Student: The target is a Rieske domain-containing protein from Chloroflexota.

Target sequence: MGKRVMIGNAADVPATGLKTFNAEGTPIVVARVGERYCAVVNKCPHLGLPIAGGKVENGVITCPFHNSRFDMCTGKNLDWVQGVVGVKLPEWSRRIIALGKEPTPIQSFNVTEEDGKLFVEV

Starting binder: PPEFERALSPAERAEMERRLRELGVSPAGFARAFRRKDRRLERAGDPEARREFRLTAHPFLQLQ

Every structure and effect here is a model's prediction, and none has been checked by experiment.

What does leucine in place of the binder's Ala57, in helix 3, do?

Tutor: The starting design has no reliable pose on the target, so Ala57 has no known partners. The mutation is predicted to be harmful. The pose stays uncertain, leaving no contacts to explain why, and the starting design remains our template, the best design so far.

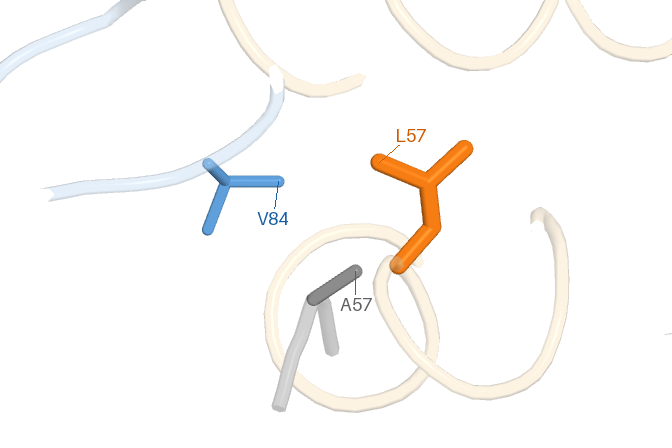
Leucine in place of Ala57 near target Val84, with the old side chain gray, the new one orange and the target blue. These views use one predicted model apiece and draw its polar contacts as dashes; the discussion ignores those that don't recur across predictions.

Student: And tyrosine in place of Ala49, in the same helix?

Tutor: This variant is expected to be a weaker binder. It can't be placed reliably either, so the template stays.

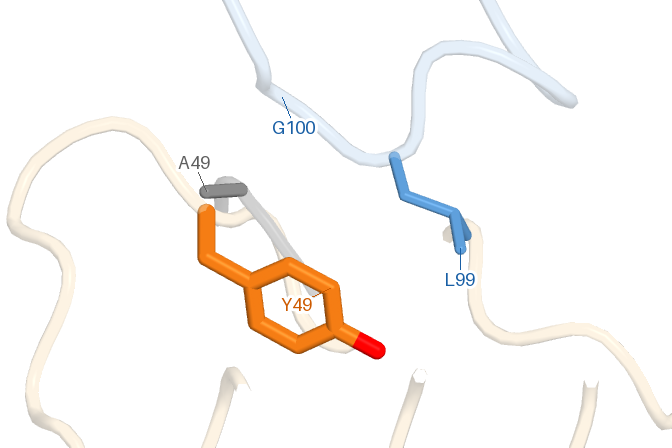
Tyrosine in place of Ala49, with target Leu99 and Gly100 and the old binder laid onto the new pose.

Student: What about valine in place of Phe53, also in helix 3?

Tutor: That is predicted to be damaging, again without a trustworthy pose. Valine is smaller and less suited to helices, which may contribute.

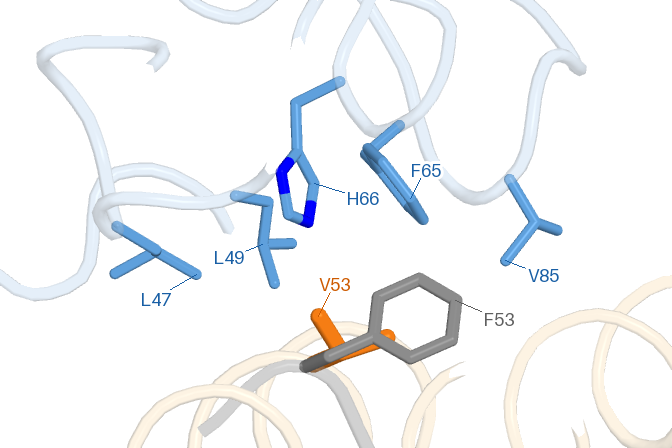
Valine in place of Phe53, with target Leu49, Phe65, His66 and Val85.

Student: The next step combines leucine in place of Arg6 in a loop, asparagine in place of Met16 in helix 1, and isoleucine in place of Glu52 in helix 3.

Tutor: Together they are predicted to be harmful. The pose is still unsettled, and no single mutation can be blamed.

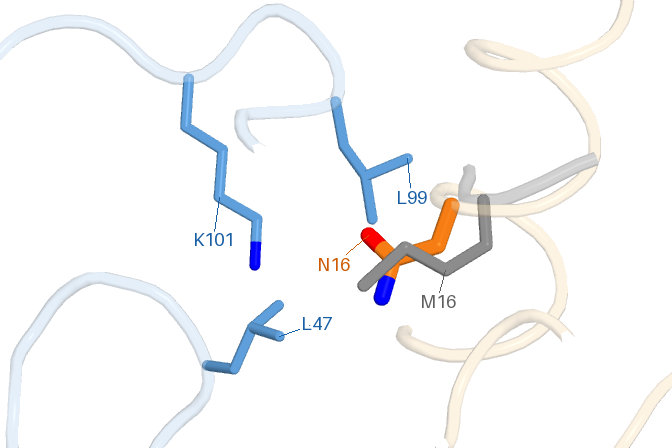
Asparagine in place of Met16, with target Leu47, Leu99 and Lys101 and the old binder laid onto the new pose.

Student: How does isoleucine in place of Phe60, in helix 3, fare?

Tutor: A weaker binder is expected, with no dependable contacts to say why. The template is unchanged.

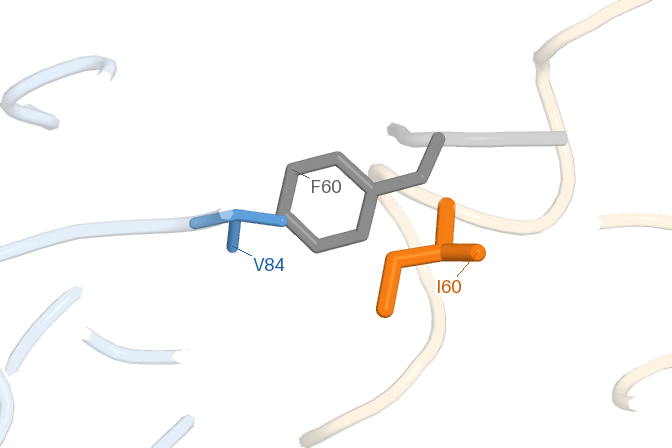
Isoleucine in place of Phe60, with target Val84 and the old binder laid onto the new pose.

Student: What about histidine in place of Arg19, in helix 1?

Tutor: Arg19 likewise has no known partners. This variant is expected to be a far stronger binder and becomes the template. It has a well-defined pose, in which His19 hydrogen-bonds to the backbone of target Lys88 and rests against Leu89 and Pro90. A compact ring with a polar edge probably suits this loop better than a long, positively charged side chain.

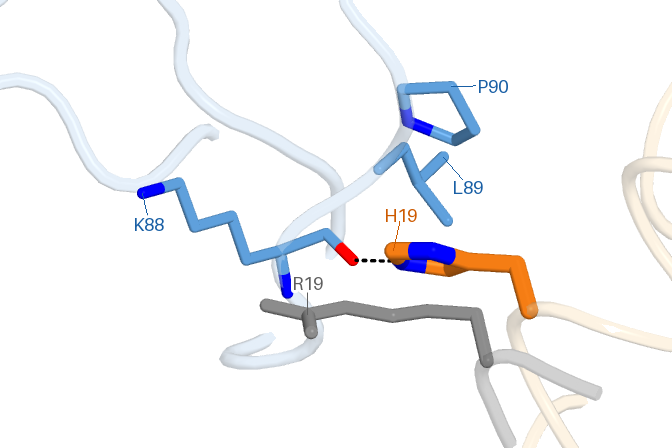
Histidine in place of Arg19, with target Lys88, Leu89 and Pro90.

Student: Now take glutamine in place of Glu12 in helix 1, with aspartate in place of Lys37 and tyrosine in place of Leu41 in helix 2.

Tutor: In the template, Glu12 touches target Trp92, Lys37 lies against target Pro64, Phe65 and Val85, and Leu41 meets target Leu49 and Phe65. The combination is predicted to be very damaging. Gln12 and Tyr41 keep those partners, but Asp37 reaches only Phe65. Binder Phe53 also loses target His66, and binder Phe60 loses target Ile96. A short, charged aspartate may suit this nonpolar patch poorly, though the step doesn't isolate it.

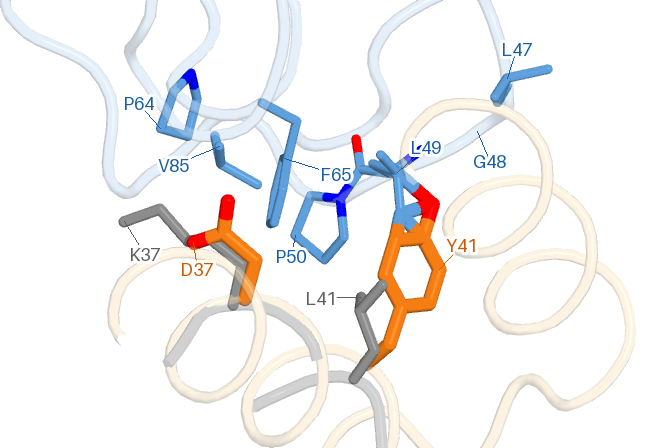
Tyrosine in place of Leu41 and aspartate in place of Lys37, with target Leu49, Pro64, Phe65 and Val85.

Student: And tyrosine in place of Phe60?

Tutor: Phe60 sits among target Leu89, Ser93, Ile96 and Ile97. The mutation is predicted to be very harmful, and the pose becomes uncertain. Tyrosine adds only a hydroxyl, so this mostly hydrophobic site may lack room or a hydrogen-bond partner for it.

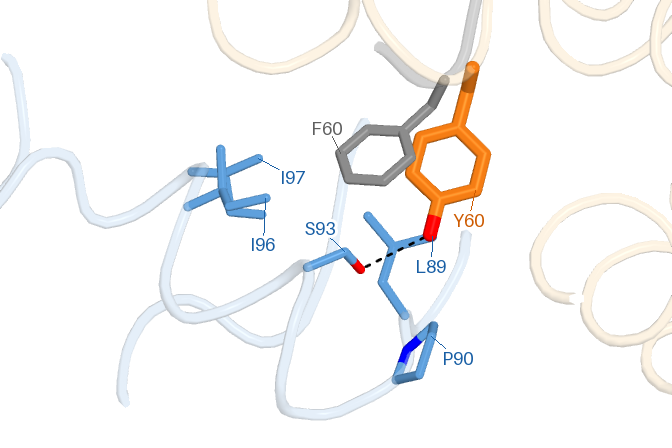
Tyrosine in place of Phe60, with target Leu89, Ser93, Ile96 and Ile97.

Student: What about glutamine in place of Met16, leucine in place of Phe34 and methionine in place of Lys37?

Tutor: Met16 nestles against target Leu89, Pro90 and Trp92. Phe34, in helix 2, only grazes target Val85, which Lys37 touches along with Pro64 and Phe65. A much weaker binder is expected, with no reliable pose. Putting polar glutamine on a hydrophobic surface could be costly, but the effects can't be separated.

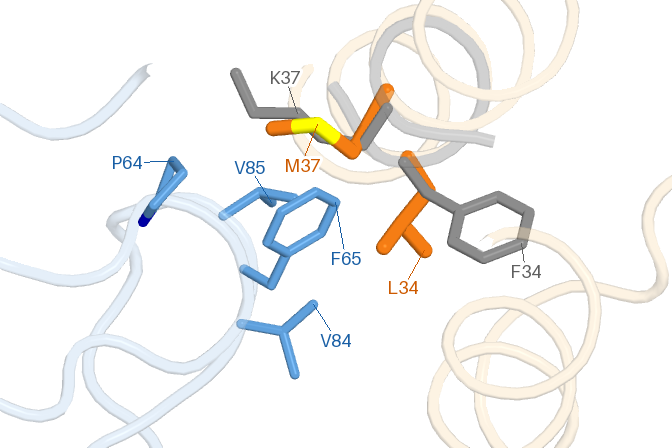
Methionine in place of Lys37 and leucine in place of Phe34, with target Pro64, Phe65, Val84 and Val85.

Student: Suppose we have leucine in place of Met16, alanine in place of His19 and asparagine in place of Thr56.

Tutor: Met16 and His19 both cover target Leu89 and Pro90. Thr56, in helix 3, hydrogen-bonds to target His66 and touches Ile97 and Leu99. This step is predicted to be severely damaging, and the binder can no longer be placed with confidence. Alanine cannot make histidine's side-chain hydrogen bond, although either other mutation could matter as much.

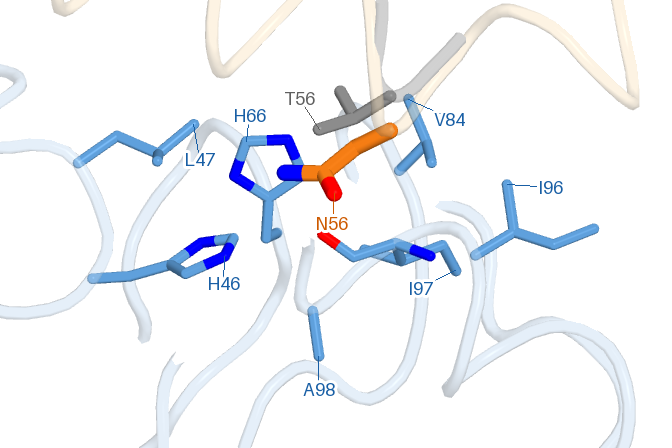
Asparagine in place of Thr56, with target His66, Ile96 and Ile97 and the variant laid onto the earlier design's pose.

Student: What does glutamate in place of Val25 do?

Tutor: Val25 lies in a binder loop and has no consistent contact with the target. The mutation is predicted to be very harmful. Glu25 touches target Val87, while binder Phe60 loses Ile96. Those contacts hardly explain so large an effect; perhaps the charge sits badly beside valine, or the loop changes shape.

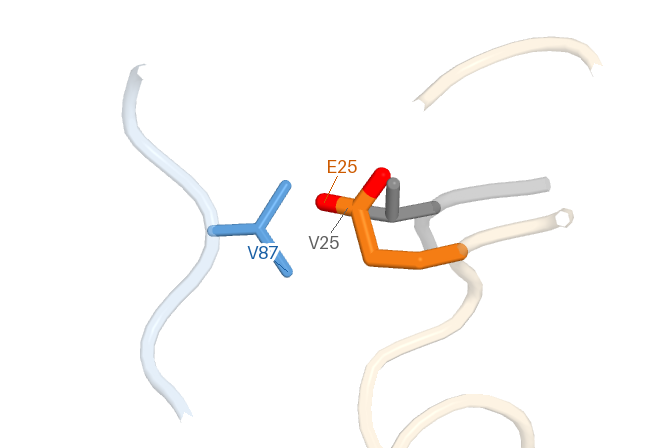
Glutamate in place of Val25, with target Val87.

Student: And valine in place of Lys37, on its own?

Tutor: Lys37 spans target Pro64, Phe65 and Val85. The variant is expected to be a far weaker binder, and its pose is unresolved. Lysine's long hydrocarbon stem probably provides reach that valine lacks, and valine's branching may also strain the helix.

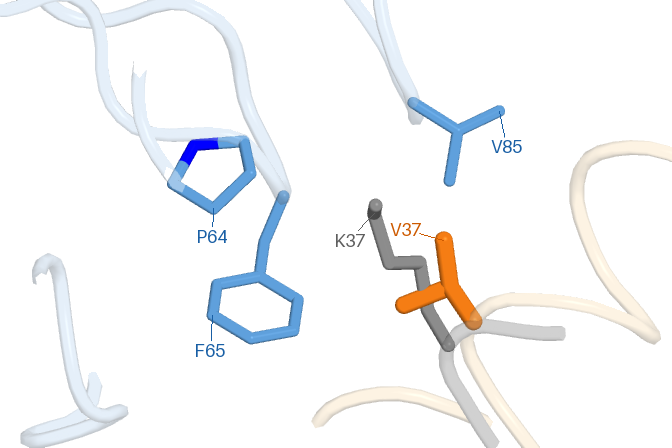
Valine in place of Lys37, with target Pro64, Phe65 and Val85.

Student: How about alanine in place of Lys37, against that same patch?

Tutor: It is predicted to be harmful, though less so than valine. Ala37 keeps only target Phe65; binder Leu41 gains target Pro50, and binder Phe60 loses Ile96. Since alanine is comfortable in helices, the result suggests that side-chain length itself matters here.

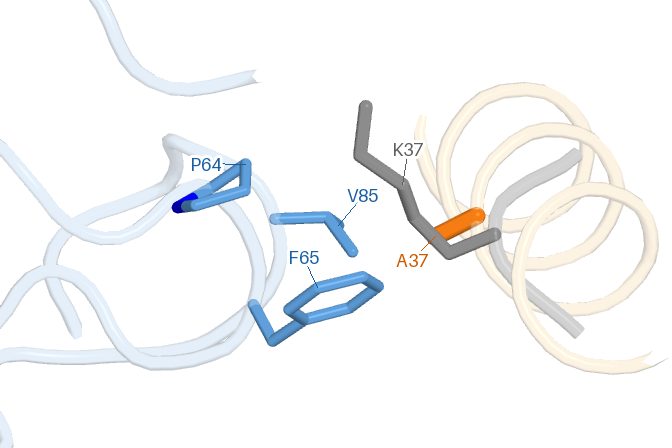
Alanine in place of Lys37, with target Pro64, Phe65 and Val85.

Student: What happens with histidine in place of Phe53?

Tutor: Phe53 is surrounded by target Leu49, Phe65, His66 and Val85. The swap is predicted to be highly damaging. His53 merely brushes Val85, binder Lys37 loses target Pro64 and Val85, and binder Leu8 loses target Trp92. With valine also unfavorable here earlier, a large nonpolar ring seems to help seat the binder.

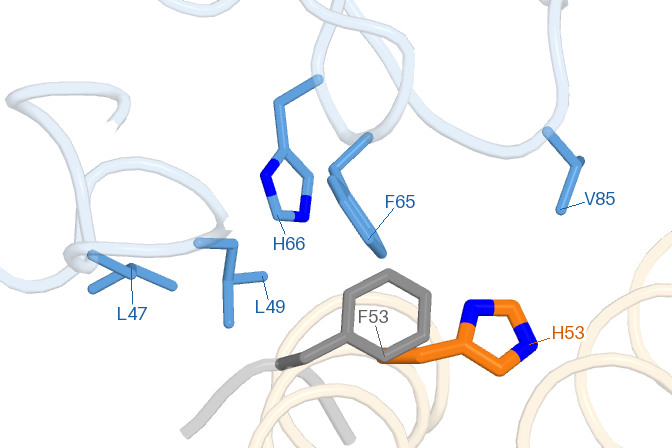
Histidine in place of Phe53, with target Leu49, Phe65, His66 and Val85.

Student: And isoleucine in place of Phe34?

Tutor: Phe34 makes only glancing contact with target Val85. The mutation is predicted to be advantageous and joins His19 in the template. Ile34 fits against target Val84 and Val85, binder Phe30 gains target Leu89, and binder Phe60 gains Val84. Isoleucine's shape probably matches these valines better. Meanwhile, binder Phe4, Phe53 and Phe60 lose target Leu99, His66 and Ile96 respectively, so a lost contact alone doesn't settle an outcome.

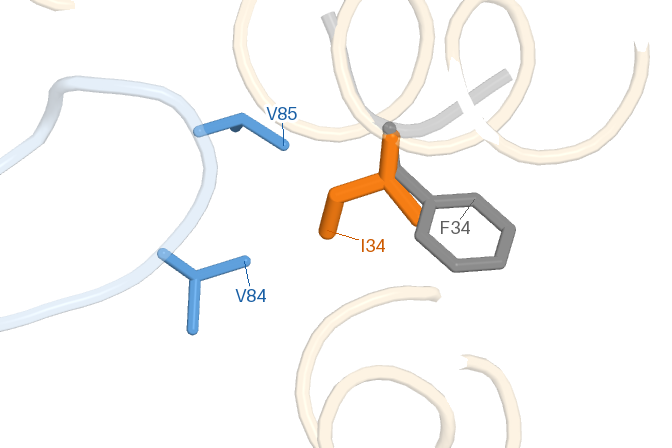
Isoleucine in place of Phe34, with target Val84 and Val85.

Student: What about phenylalanine in place of Met16?

Tutor: Met16 lies against target Leu89, Pro90 and Trp92. A much weaker binder is expected, and no clear pose remains. Being hydrophobic is apparently not enough: flexible methionine may fit where a rigid ring cannot.

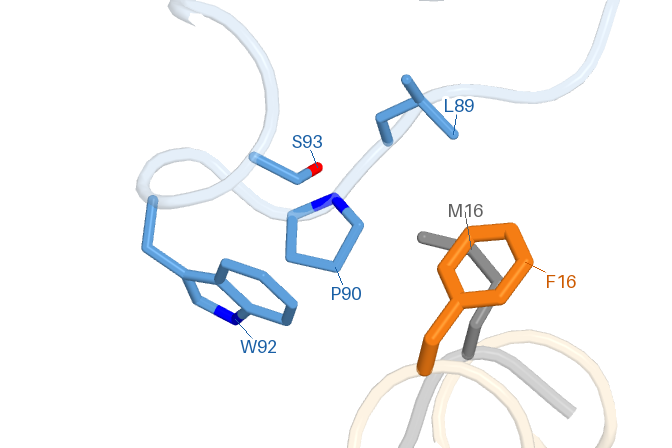
Phenylalanine in place of Met16, with target Leu89, Pro90, Trp92 and Ser93.

Student: Consider tyrosine in place of Leu23, alanine in place of Leu41 and leucine in place of Glu52.

Tutor: Leu23, in helix 1, just skims target Val87 and Lys88. Leu41 touches target Leu49 and Phe65, and Glu52 touches target Leu47. The step is predicted to be helpful, and all three mutations enter the template.

Tyr23 lies along Val87 and Lys88 and hydrogen-bonds to the backbone of target Gly86. Ala41 keeps Phe65, and Leu52 reaches target Leu99 as well as Leu47. Binder Ala44, Ala49 and Phe53 pick up target Pro50, Leu49 and His66 respectively. The hydrogen bond, a closer approach allowed by alanine, and leucine's nonpolar surface could each contribute, but none is isolated.

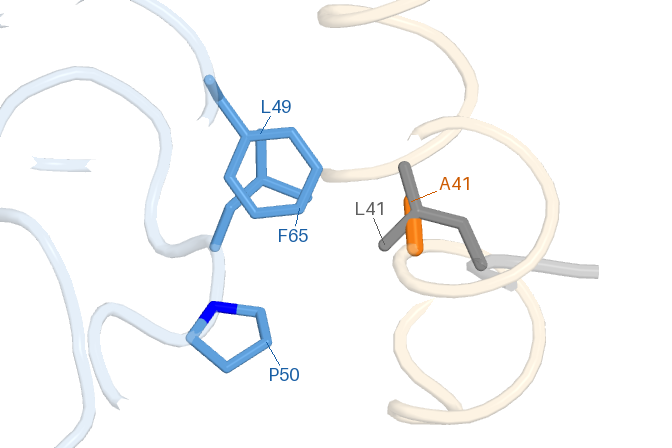
Alanine in place of Leu41, with target Leu49, Pro50 and Phe65.

Student: What about methionine in place of Phe4, leucine in place of Tyr23 and tryptophan in place of Ile34?

Tutor: Phe4, in a loop, now has no lasting target contact. Tyr23 holds target Gly86 through Lys88, and Ile34 sits on target Val84 and Val85. The combination is predicted to be damaging, so the template stays.

Met4 gains target Ile96 and Leu99, and binder Phe60 gains Ser93. However, Leu23 lacks the hydrogen bond, and both it and Trp34 touch their partners only lightly. Binder Phe30 loses target Val85 and Leu89, and binder Ala33 loses Val85. A looser fit along this target loop probably outweighs the gains, though the blame can't be divided.

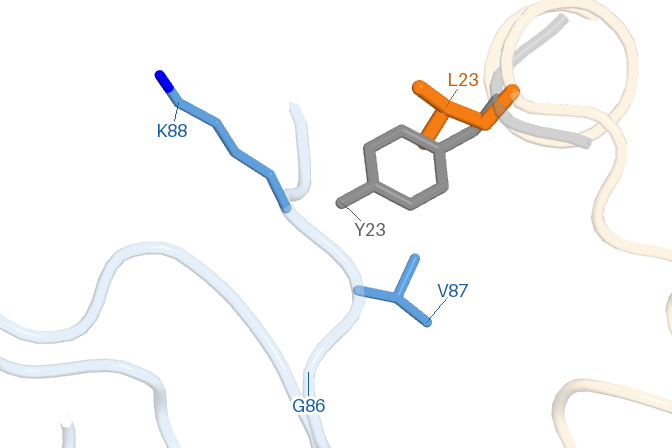
Leucine in place of Tyr23, with target Gly86, Val87 and Lys88.

Student: Which design ranks best overall?

Tutor: The current template, carrying His19, Tyr23, Ile34, Ala41 and Leu52. It is expected to be a far stronger binder than the start, and its interface is confidently predicted.

Its sequence is: PPEFERALSPAERAEMERHLREYGVSPAGFARAIRRKDRRAERAGDPEARRLFRLTAHPFLQLQ

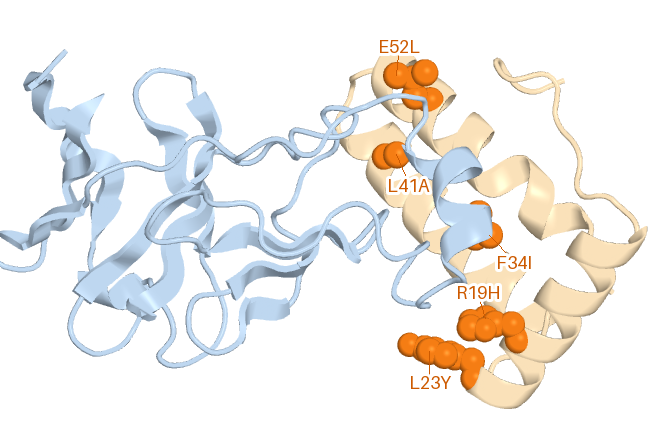
The whole final complex, with the target pale blue, the binder pale orange and side chains that differ from the start as orange spheres.

Student: So what does this target want from a binder?

Tutor: The predictions favor close nonpolar packing, mostly against the target's loops, with a few well-placed hydrogen bonds. In binder helix 1, they favor flexible Met16 against target Leu89, Pro90 and Trp92, with His19 and Tyr23 bonding to the target backbone. In helix 2, they favor branched Ile34 on target Val84 and Val85, and long Lys37 across target Pro64, Phe65 and Val85. In helix 3, they favor nonpolar rings at Phe53 and Phe60, with Thr56 bonding to target His66. Small Ala41 and hydrophobic Leu52 also fit, but their support, like that for Tyr23 and Thr56, comes only from combined mutations.

They argue against shortening the binder's Lys37, putting smaller or more polar side chains at 53 or 60, and having phenylalanine at 16, arginine at 19 or glutamate at 25. On this hydrophobic surface, the predictions favor matching shape over adding bulk.